Side-chain substitutions in a nanobody against a Corynebacterium flavodoxin domain

A surface built from helices and loops poses a mixed chemical problem: nonpolar side chains lie among charged ones and exposed backbone, and any polar group that a binder buries needs a partner to replace the water it loses. The target here, a flavodoxin domain-containing protein from Corynebacterium, offered such a site to a nanobody. All structures and binding effects below were predicted by computation, not measured in experiments.

Target sequence: MSDYIVAFESAYGSTKQYAESLAQRLGVDALNFEQACAELAANPTAAIVVLSFVHGPSHPGAKFITDTDLSGHRVALCTVGMTLDDVVQKKDGAARSLGNKADDVTRFYLPGRLNYSELSTAHRTTMWTIVNMLKAKPLKNDNDKMMINTFDTDVDRVDESRLDAVEEWARGL

Starting nanobody: QVQLQESGGGLVQAGGSLRLSCAASGNIEDLEFMGWYRQAPGKEREFVAAIDTDGITAYADSVKGRFTISRDNAKNTVYLQMNSLKPEDTAVYYCASLEEGYWGQGTQVTVSS

Folding the sequences together gives this model.
């Protein structure tokens, strides 16, 4: 029986990278959500770390947590995304997605990777509109500047040292 | 996932007004940037107006002073008030959530001379 479950959605990208690195630290395999459900049934007291990438209102990891009976498990949610830390601290979008489970779920934010070169022409058009609106703002915060400066580029902000706190949490501090 | 549904299009004479609505199926507070684009026959889709959650707006030069974008977070709805309509405004109008790249199906606006 494993003391740890590492579950993620997305077979590729920065979420997979973080999930595999964390799983290696903990001596387990990184599992998709279906595999994680099977492991939860076999390990009724394991700590579970759920990771998903968020770009917009959908939070697959939060949905997994709300849809699954996690009674008896310690639960953490790692949100992977492109938003800067100071903006994330002001907005707790993961808490909104978790609803009434938010108080029972420890939350981490991990900076991710976004490849603009893979966006559709229509999506790039909408991002260009955002950049032009942000350029017109008289006072720009750091997230505004980051979006302006990284527009139309492939951006990799993955920082594996951010997993140190997640590992400490999983192990019981 | 967010679904966007436009409504309020139709036929109107030049000089008239229409109000377009865009209903979002998700929590619009998570949709920081919302906007309207349009596509006339044989032309590329073009920007019309955008609004963020703080109420900062942007408009295409061709519609400034005639069109007003607004949002009502309680109703999960974005509006486009179109006044002093011209035949050149004839197009399919699309609502979009800009950061996420979601688009509605479009609503036809036809302005007769």
């Amino acid at each position: 029986m494993s003391d740890y479950i590492v579950a993620f959605e997305s077979a590729y990208g920065s979420t997979k990278q973080y999930a595999e690195s964390l799983a290696q630290r903990l001596g387990v395999d990184a599992l998709n959500f279906e595999q994680a459900c099977a492991e939860l049934a076999a390990n009724p007291t394991a700590a579970i770390v759920v990771l998903s990438f968020v770009h917009g209102p959908s939070h697959p990891g939060a949905k997994f947590i709300t849809d699954t009976d996690l009674s008896g498990h310690r639960v953490a949610l790692c949100t992977v995304g492109m938003t800067l830390d100071d903006v994330v601290q002001k907005k707790d979008g993961a808490a909104r997605s978790l609803g009434n489970k938010a108080d029972d779920v420890t939350r981490f934010y991990l900076p991710g990777r976004l490849n603009y070169s893979e966006l559709s022409t229509a999506h790039r058009t909408t991002m260009w509109t955002i950049v032009n609106m942000l350029k017109a703002k008289p006072l720009k915060n750091d997230n505004d500047k980051m979006m302006i400066n990284t527009f139309d580029t492939d951006v990799d902000r993955v920082d594996e040292s951010r997993l140190d706190a997640v590992e400490e949490w999983a192990r019981g501090l | 996932q967010v679904q966007l549904q436009e409504s309020g299009g139709g036929l109107v004479q030049a000089g008239g007004s229409l109000r377009l609505s865009c209903a979002a199926s998700g929590n619009i507070e998570d949709l920081e940037f919302m906007g309207w684009y349009r596509q006339a026959p044989g032309k590329e889709r073009e920007f019309v107006a955008a609004i963020d959650t703080d109420g900062i707006t942007a408009y295409a030069d061709s519609v400034k002073g005639r069109f007003t974008i607004s949002r009502d977070n309680a109703k999960n709805t974005v509006y486009l008030q179109m006044n002093s309509l011209k035949p050149e405004d004839t197009a399919v109008y699309y609502c979009a959530s800009l950061e996420e790249g979601y688009w509605g199906q479009g609503t036809q606006v036809t302005v007769s001379s």

Residues are numbered sequentially along each chain, not by an antibody convention. Each mutant was compared with its parent, the best design up to that point.

Mutant 1. Valine in place of Leu31 (CDR1), with isoleucine in place of Asp52 (CDR2), gave a loss in predicted affinity. Leu31 had rested on the target's Pro57, while Asp52 had only grazed its Met133. The mutant could not be placed reliably, so neither substitution could be singled out. The starting design remained the parent.

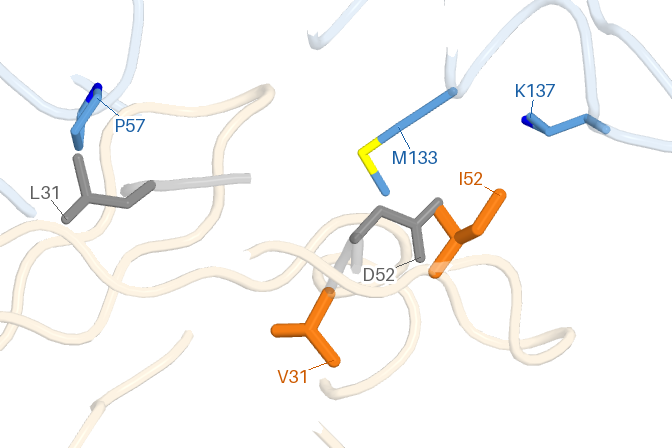
Valine in place of Leu31 and isoleucine in place of Asp52 near target Pro57, Met133 and Lys137, with old side chains gray, new ones orange and target residues blue. Here and below, any dashes link polar atoms that lie close in one sampled model; the discussion ignores those that don't recur across predictions.

Mutant 2. With tyrosine in place of Glu29 (CDR1), the binder was predicted to hold far more tightly. The glutamate had made no lasting contact. In a shifted pose, the tyrosine packed against target Val54, Pro57, His59, Thr79, Gly93 and Ala94, and its backbone hydrogen-bonded with Pro57 and Arg96. The binder's Val2 and Asn27 also gained hydrogen bonds, to target Ser58 and Thr66 respectively. The ring probably anchored the loop by filling a largely uncharged hollow that a carboxylate could not use. This mutant became the parent.

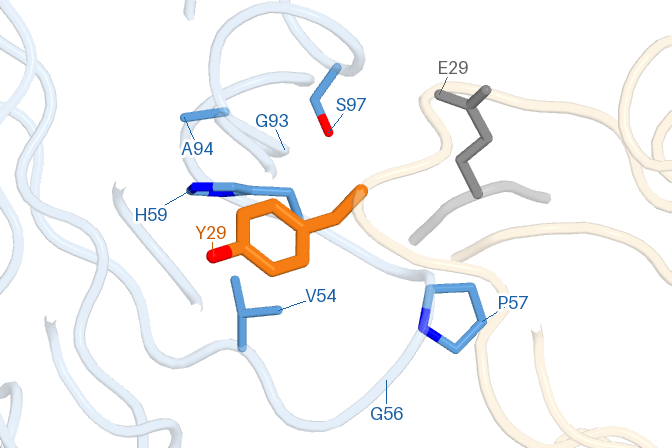
Tyrosine in place of Glu29 among target Val54, Pro57, His59, Gly93 and Ala94, with the old binder laid onto the new pose.

Mutant 3. When glutamate was introduced in place of both Tyr29 and Gly101 (CDR3), modelled binding became far looser, and no dependable pose emerged. Giving up the tyrosine's packing was an expected cost. The glycine had only brushed target His123 and Thr126, and any further cost of replacing it could not be separated out. The parent was kept.

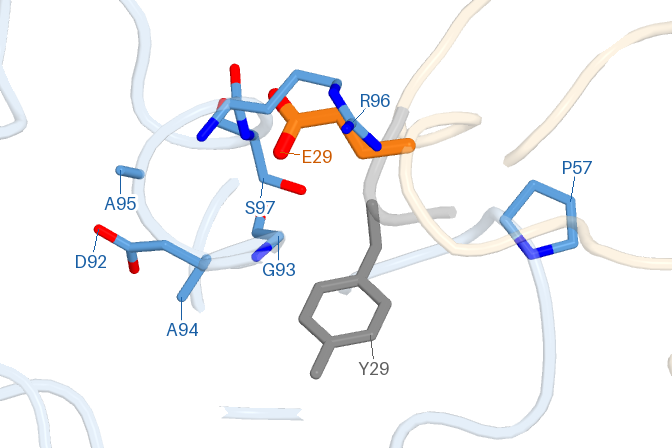
Glutamate in place of Tyr29 near target Pro57, Gly93, Ala94 and Arg96, with the mutant laid onto the parent's pose.

Mutant 4. Relative to the parent, glutamine in place of Asp30 (CDR1) left the predicted association about the same. A salt bridge to target Lys91 gave way to packing on Gly56, and the binder's Glu99 stopped packing on target His55. The bridge was apparently worth little, as is common for ion pairs exposed to water. The glutamine was not carried forward.

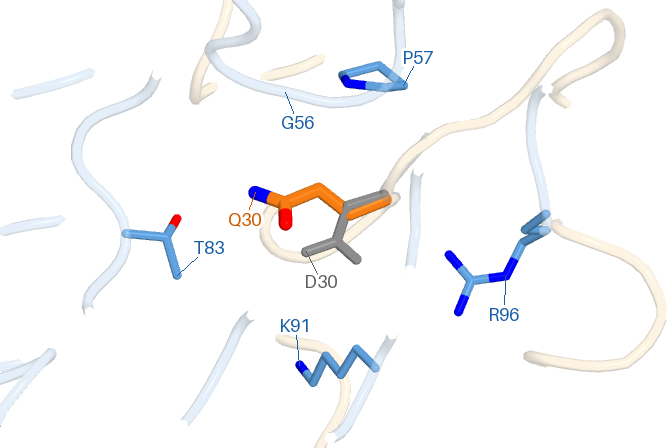
Glutamine in place of Asp30 near target Gly56, Pro57, Lys91 and Arg96.

Mutant 5. Glycine in place of Asn27 (CDR1) brought a large loss in predicted affinity. The asparagine had packed on target Lys63 and hydrogen-bonded to Thr66 and the backbone of Ser97; glycine kept no stable contact. In CDR3, Glu99 and Glu100 also lost contacts, with target His55 and Ser58 respectively. The amide seemed to fasten CDR1 and so help seat the neighboring loop. Asn27 stayed.

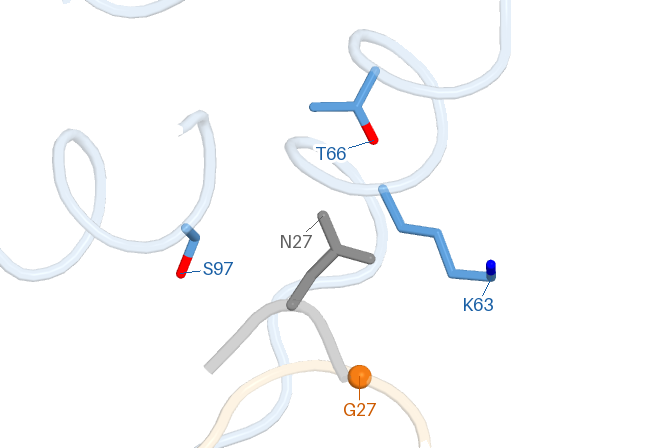
Glycine in place of Asn27 beside target Lys63, Thr66 and Ser97.

Mutant 6. With aspartate in place of Glu99 (CDR3), the binder was expected to hold far more loosely. The glutamate had packed on target His55, Gly56 and Ile130, while its backbone hydrogen-bonded to His55 and His123. Aspartate has the same charge and one methylene less, so shorter reach may have mattered, but without a trustworthy pose the cause remained uncertain. The parent was unchanged.

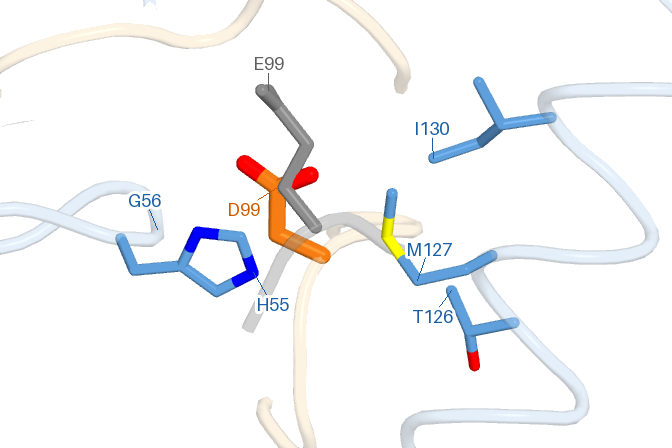
Aspartate in place of Glu99 near target His55, Gly56 and Ile130.

Mutant 7. Introducing asparagine in place of Asp30 and tryptophan in place of Ile56 (CDR2) led to tighter predicted binding. Where isoleucine had hardly reached target Met133, tryptophan packed on Met133, Ala136, Lys137 and Pro138 and hydrogen-bonded to the Met133 backbone. An indole suits such a helix end, offering both a broad face and a donor. The binder's Asp52 and Asp54 gained salt bridges to target Lys137, although Phe33 and Leu98 shed some packing. Asn30 gave up the bridge to target Lys91 and made only glancing contacts. The credit could not be divided, and both substitutions entered the new parent.

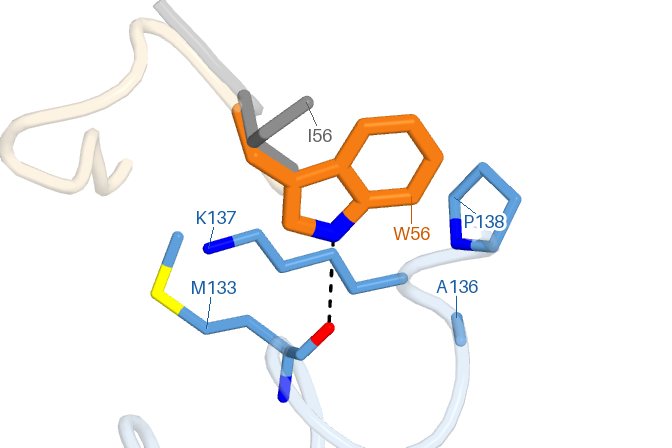
Tryptophan in place of Ile56 beside target Met133, Ala136, Lys137 and Pro138.

Mutant 8. Relative to that parent, phenylalanine in place of Asn27 and glutamate in place of Phe33 (CDR1) greatly weakened the modelled association. Phe27 still touched target Ser97 but lacked the amide's hydrogen bonds. Glu33 traded packing on target Ile130, Leu134 and Met147 for a salt bridge to Lys137, close to the like-charged Asp144. The pose shifted, and the binder's Tyr29 lost its backbone bond to target Pro57. Either substitution could have been responsible, and neither was kept.

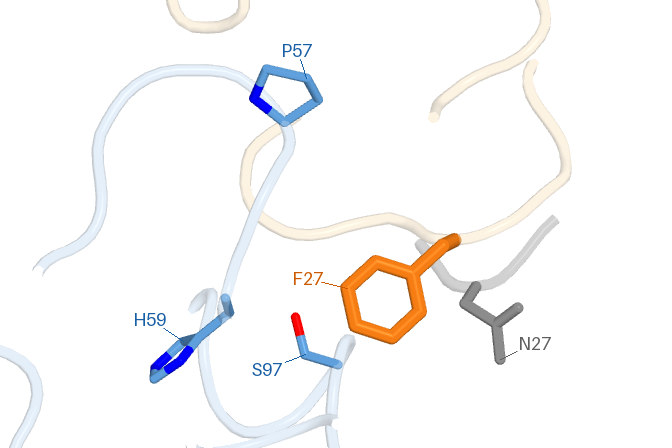
Phenylalanine in place of Asn27 near target Pro57, His59 and Ser97, with the old binder laid onto the new pose.

Mutant 9. Histidine in place of Tyr29, with aspartate in place of Leu98 (CDR3), produced a large drop in predicted affinity and no credible pose. A smaller, more polar ring may have filled the tyrosine's hollow poorly. Equally, a carboxylate may have been costly to bury where leucine had packed on target Thr126 and Ile130. The two effects were not separable, and the parent stood.

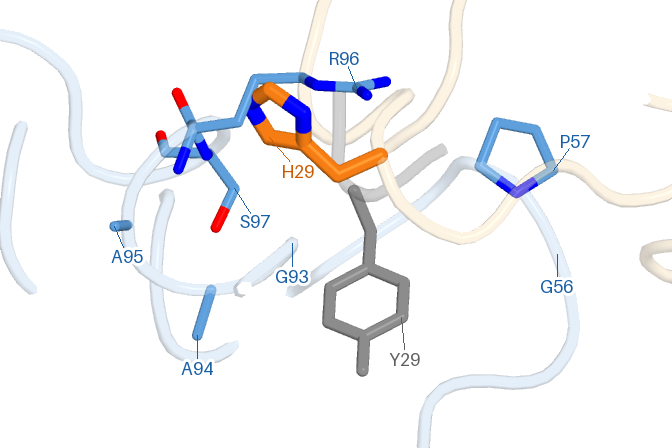
Histidine in place of Tyr29 near target Pro57, Gly93 and Ala94, with the mutant laid onto the parent's pose.

Mutant 10. With aspartate in place of Glu99, now in the parent carrying Asn30 and Trp56, the binder was predicted to bind much as before. It retained the backbone bonds to target His55 and His123 and the packing on His55, but no longer reached Gly56 or Ile130. The binder's Leu98 regained contact with target Thr129. The contrast with mutant 6 suggested that the cost of shortening this side chain depended on the rest of the interface. Glu99 was retained.

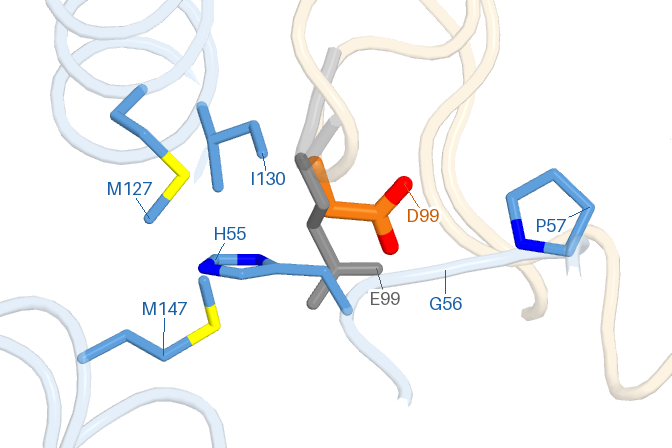
Aspartate in place of Glu99 near target His55, Gly56, Ile130 and Met147.

Mutant 11. When isoleucine was introduced in place of Thr57 (CDR2), computed binding held roughly steady. Both side chains merely skimmed target Met133, so the added nonpolar surface presumably had nothing to bury against. New packing by the binder's Leu98 and Trp103, on target Thr129 and Ala122 respectively, brought no clear benefit. The parent was kept.

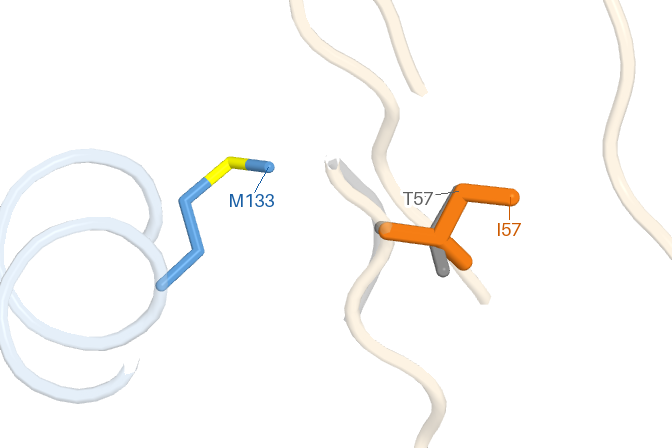
Isoleucine in place of Thr57 near target Met133.

Mutant 12. Relative to the parent, tryptophan in place of Glu32 (CDR1) strengthened the predicted association. The glutamate had formed a salt bridge with target Lys91, whereas the indole packed on Thr83, Val87 and Lys91 itself. Lysine carries a long hydrocarbon stem, and covering this patch probably paid more than pairing with its charge. The binder's Asp52 and Trp103 also gained packing, on target Met133 and Ala122 respectively. This mutant became the parent.

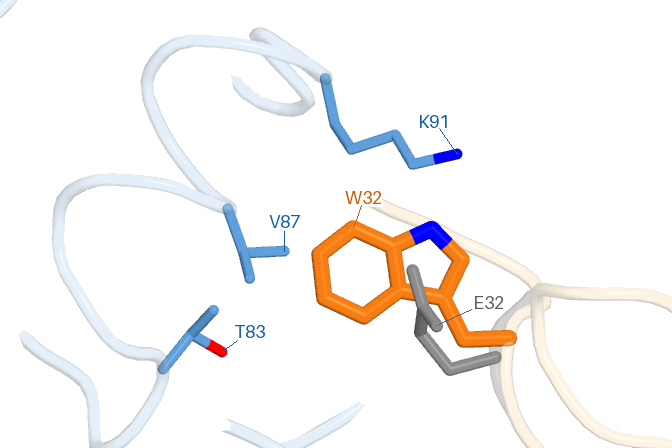
Tryptophan in place of Glu32 beside target Thr83, Val87 and Lys91.

Mutant 13. Aspartate in place of Asn30 meant a loss in predicted affinity. In this parent, the asparagine had packed on target Gly56 and hydrogen-bonded to its backbone. Aspartate, which cannot donate such a bond, made only faint contacts and did not recover its bridge to target Lys91. Since glutamine had earlier brought no gain, the advantage seemed to lie in a well-placed short amide, beyond simply removing charge. Asn30 stayed.

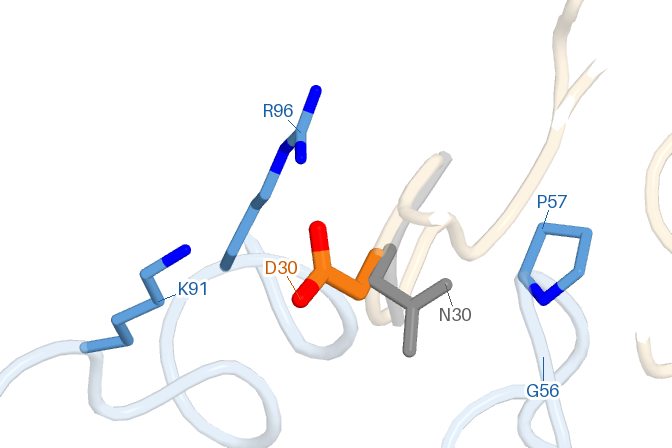
Aspartate in place of Asn30 near target Gly56, Pro57, Lys91 and Arg96.

Mutant 14. With glycine in place of Asp52, the binder was expected to bind about as well as before. Packing on target Met133 and Leu134 and the salt bridge to Lys137 disappeared, but so did a close approach to the negative Asp144. These effects may have cancelled, helped by a new backbone bond between the binder's framework Asn73 and target Arg96. The glycine was not adopted.

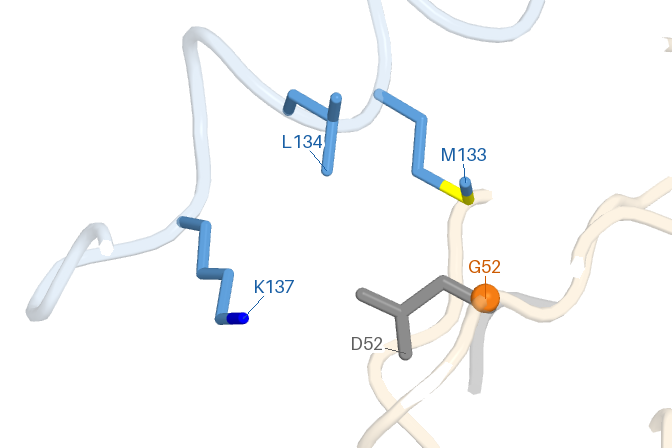
Glycine in place of Asp52 near target Met133, Leu134 and Lys137.

Mutant 15. Introducing proline in place of Glu100 (CDR3) loosened modelled binding. The glutamate had lain along target Gly56, Pro57 and Ser58, hydrogen-bonding to the serine's side chain and backbone. Proline packed on target His123 instead, and neighboring Glu99 lost its backbone bond to target His55. The rigid ring probably reshaped the loop as well as removing its polar contacts, and gains in CDR1 did not compensate. The parent stood.

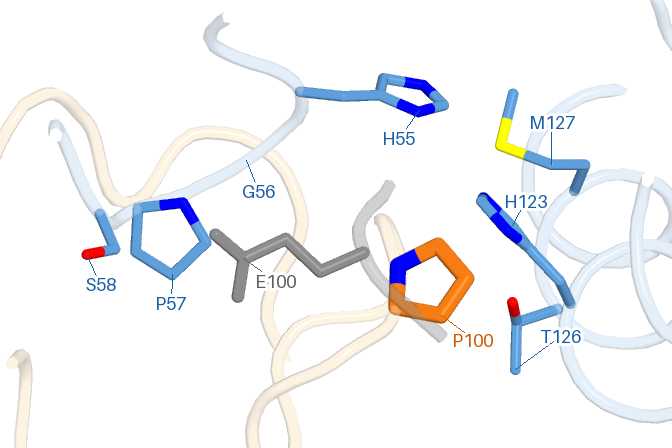
Proline in place of Glu100 near target Gly56, Pro57, Ser58 and His123.

Mutant 16. Relative to the parent, threonine in place of Glu99 greatly weakened the predicted association. It kept the backbone bonds to target His55 and His123 but lost the packing on Gly56 and Ile130. The binder's Gln1 and Val2 lost hydrogen bonds to target Ser58, while CDR1 exchanged some contacts. Aspartate had lost the same packing at no clear cost in mutant 10, so the local contacts did not explain this drop; missing charge or threonine's branching may have contributed. Glu99 stayed.

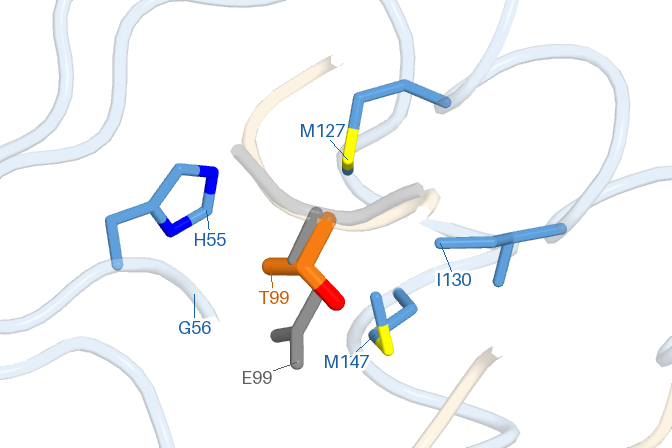
Threonine in place of Glu99 near target His55, Gly56, Ile130 and Met147.

Mutant 17. Glutamate in place of Asp52 lowered predicted affinity. It kept the bridge to target Lys137 and remained near Asp144, but no longer packed on Met133 or Leu134. The binder's Asp54 also stopped packing on target Lys137. Given that glycine had been tolerated, the longer acid probably fitted poorly, retaining the repulsion without the packing. The parent was kept.

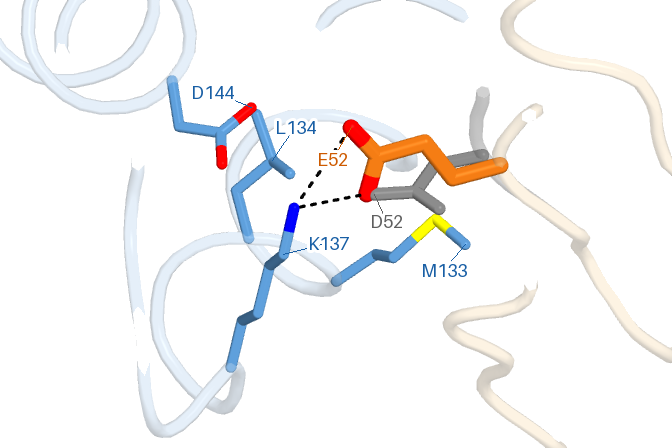
Glutamate in place of Asp52 near target Met133, Leu134, Lys137 and Asp144.

The best design overall was mutant 12, which differed from the start by Tyr29, Asn30, Trp32 and Trp56. It had a confidently modelled interface and was predicted to bind far better than the starting nanobody.

Final nanobody: QVQLQESGGGLVQAGGSLRLSCAASGNIYNLWFMGWYRQAPGKEREFVAAIDTDGWTAYADSVKGRFTISRDNAKNTVYLQMNSLKPEDTAVYYCASLEEGYWGQGTQVTVSS

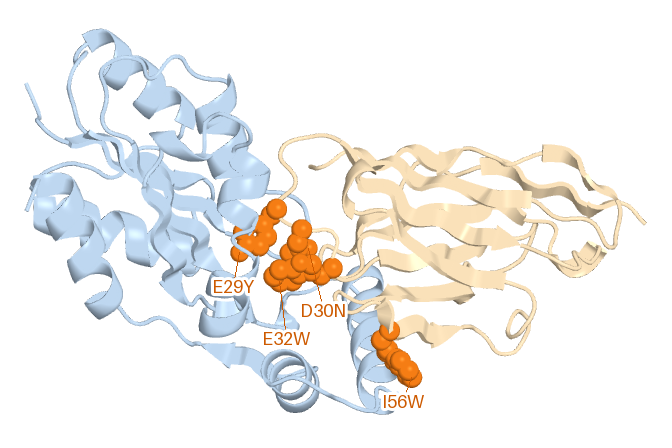
The whole final complex, with the target pale blue, the binder pale orange and the side chains that differ from the start as orange spheres.

Against this target, the predictions favored aromatic side chains where there was surface to cover. The clearest cases were the binder's Tyr29, in the hollow by target Val54, Pro57 and Ala94, and Trp32, over target Val87 and Lys91. Trp56 fitted against target Met133 and Pro138, though it was never tested alone. Phe33 and Leu98 covered the nonpolar face around target Ile130, and mutants that put acids there, each alongside another substitution, fared badly.

The polar positions favored particular shapes: asparagine at binder position 27 for target Thr66 and Ser97, asparagine at 30 for the target's Gly56 backbone, and glutamates at 99 and 100 along the target loop from His55 to Ser58. Salt bridges to target Lys91 appeared dispensable, as did the one from Asp52 to target Lys137. The predictions argued against acids at binder positions 29, 30 and 32, a longer acid at 52, glycine at 27, threonine at 99 and proline at 100, while aspartate at 99 was tolerated in only one of two parents.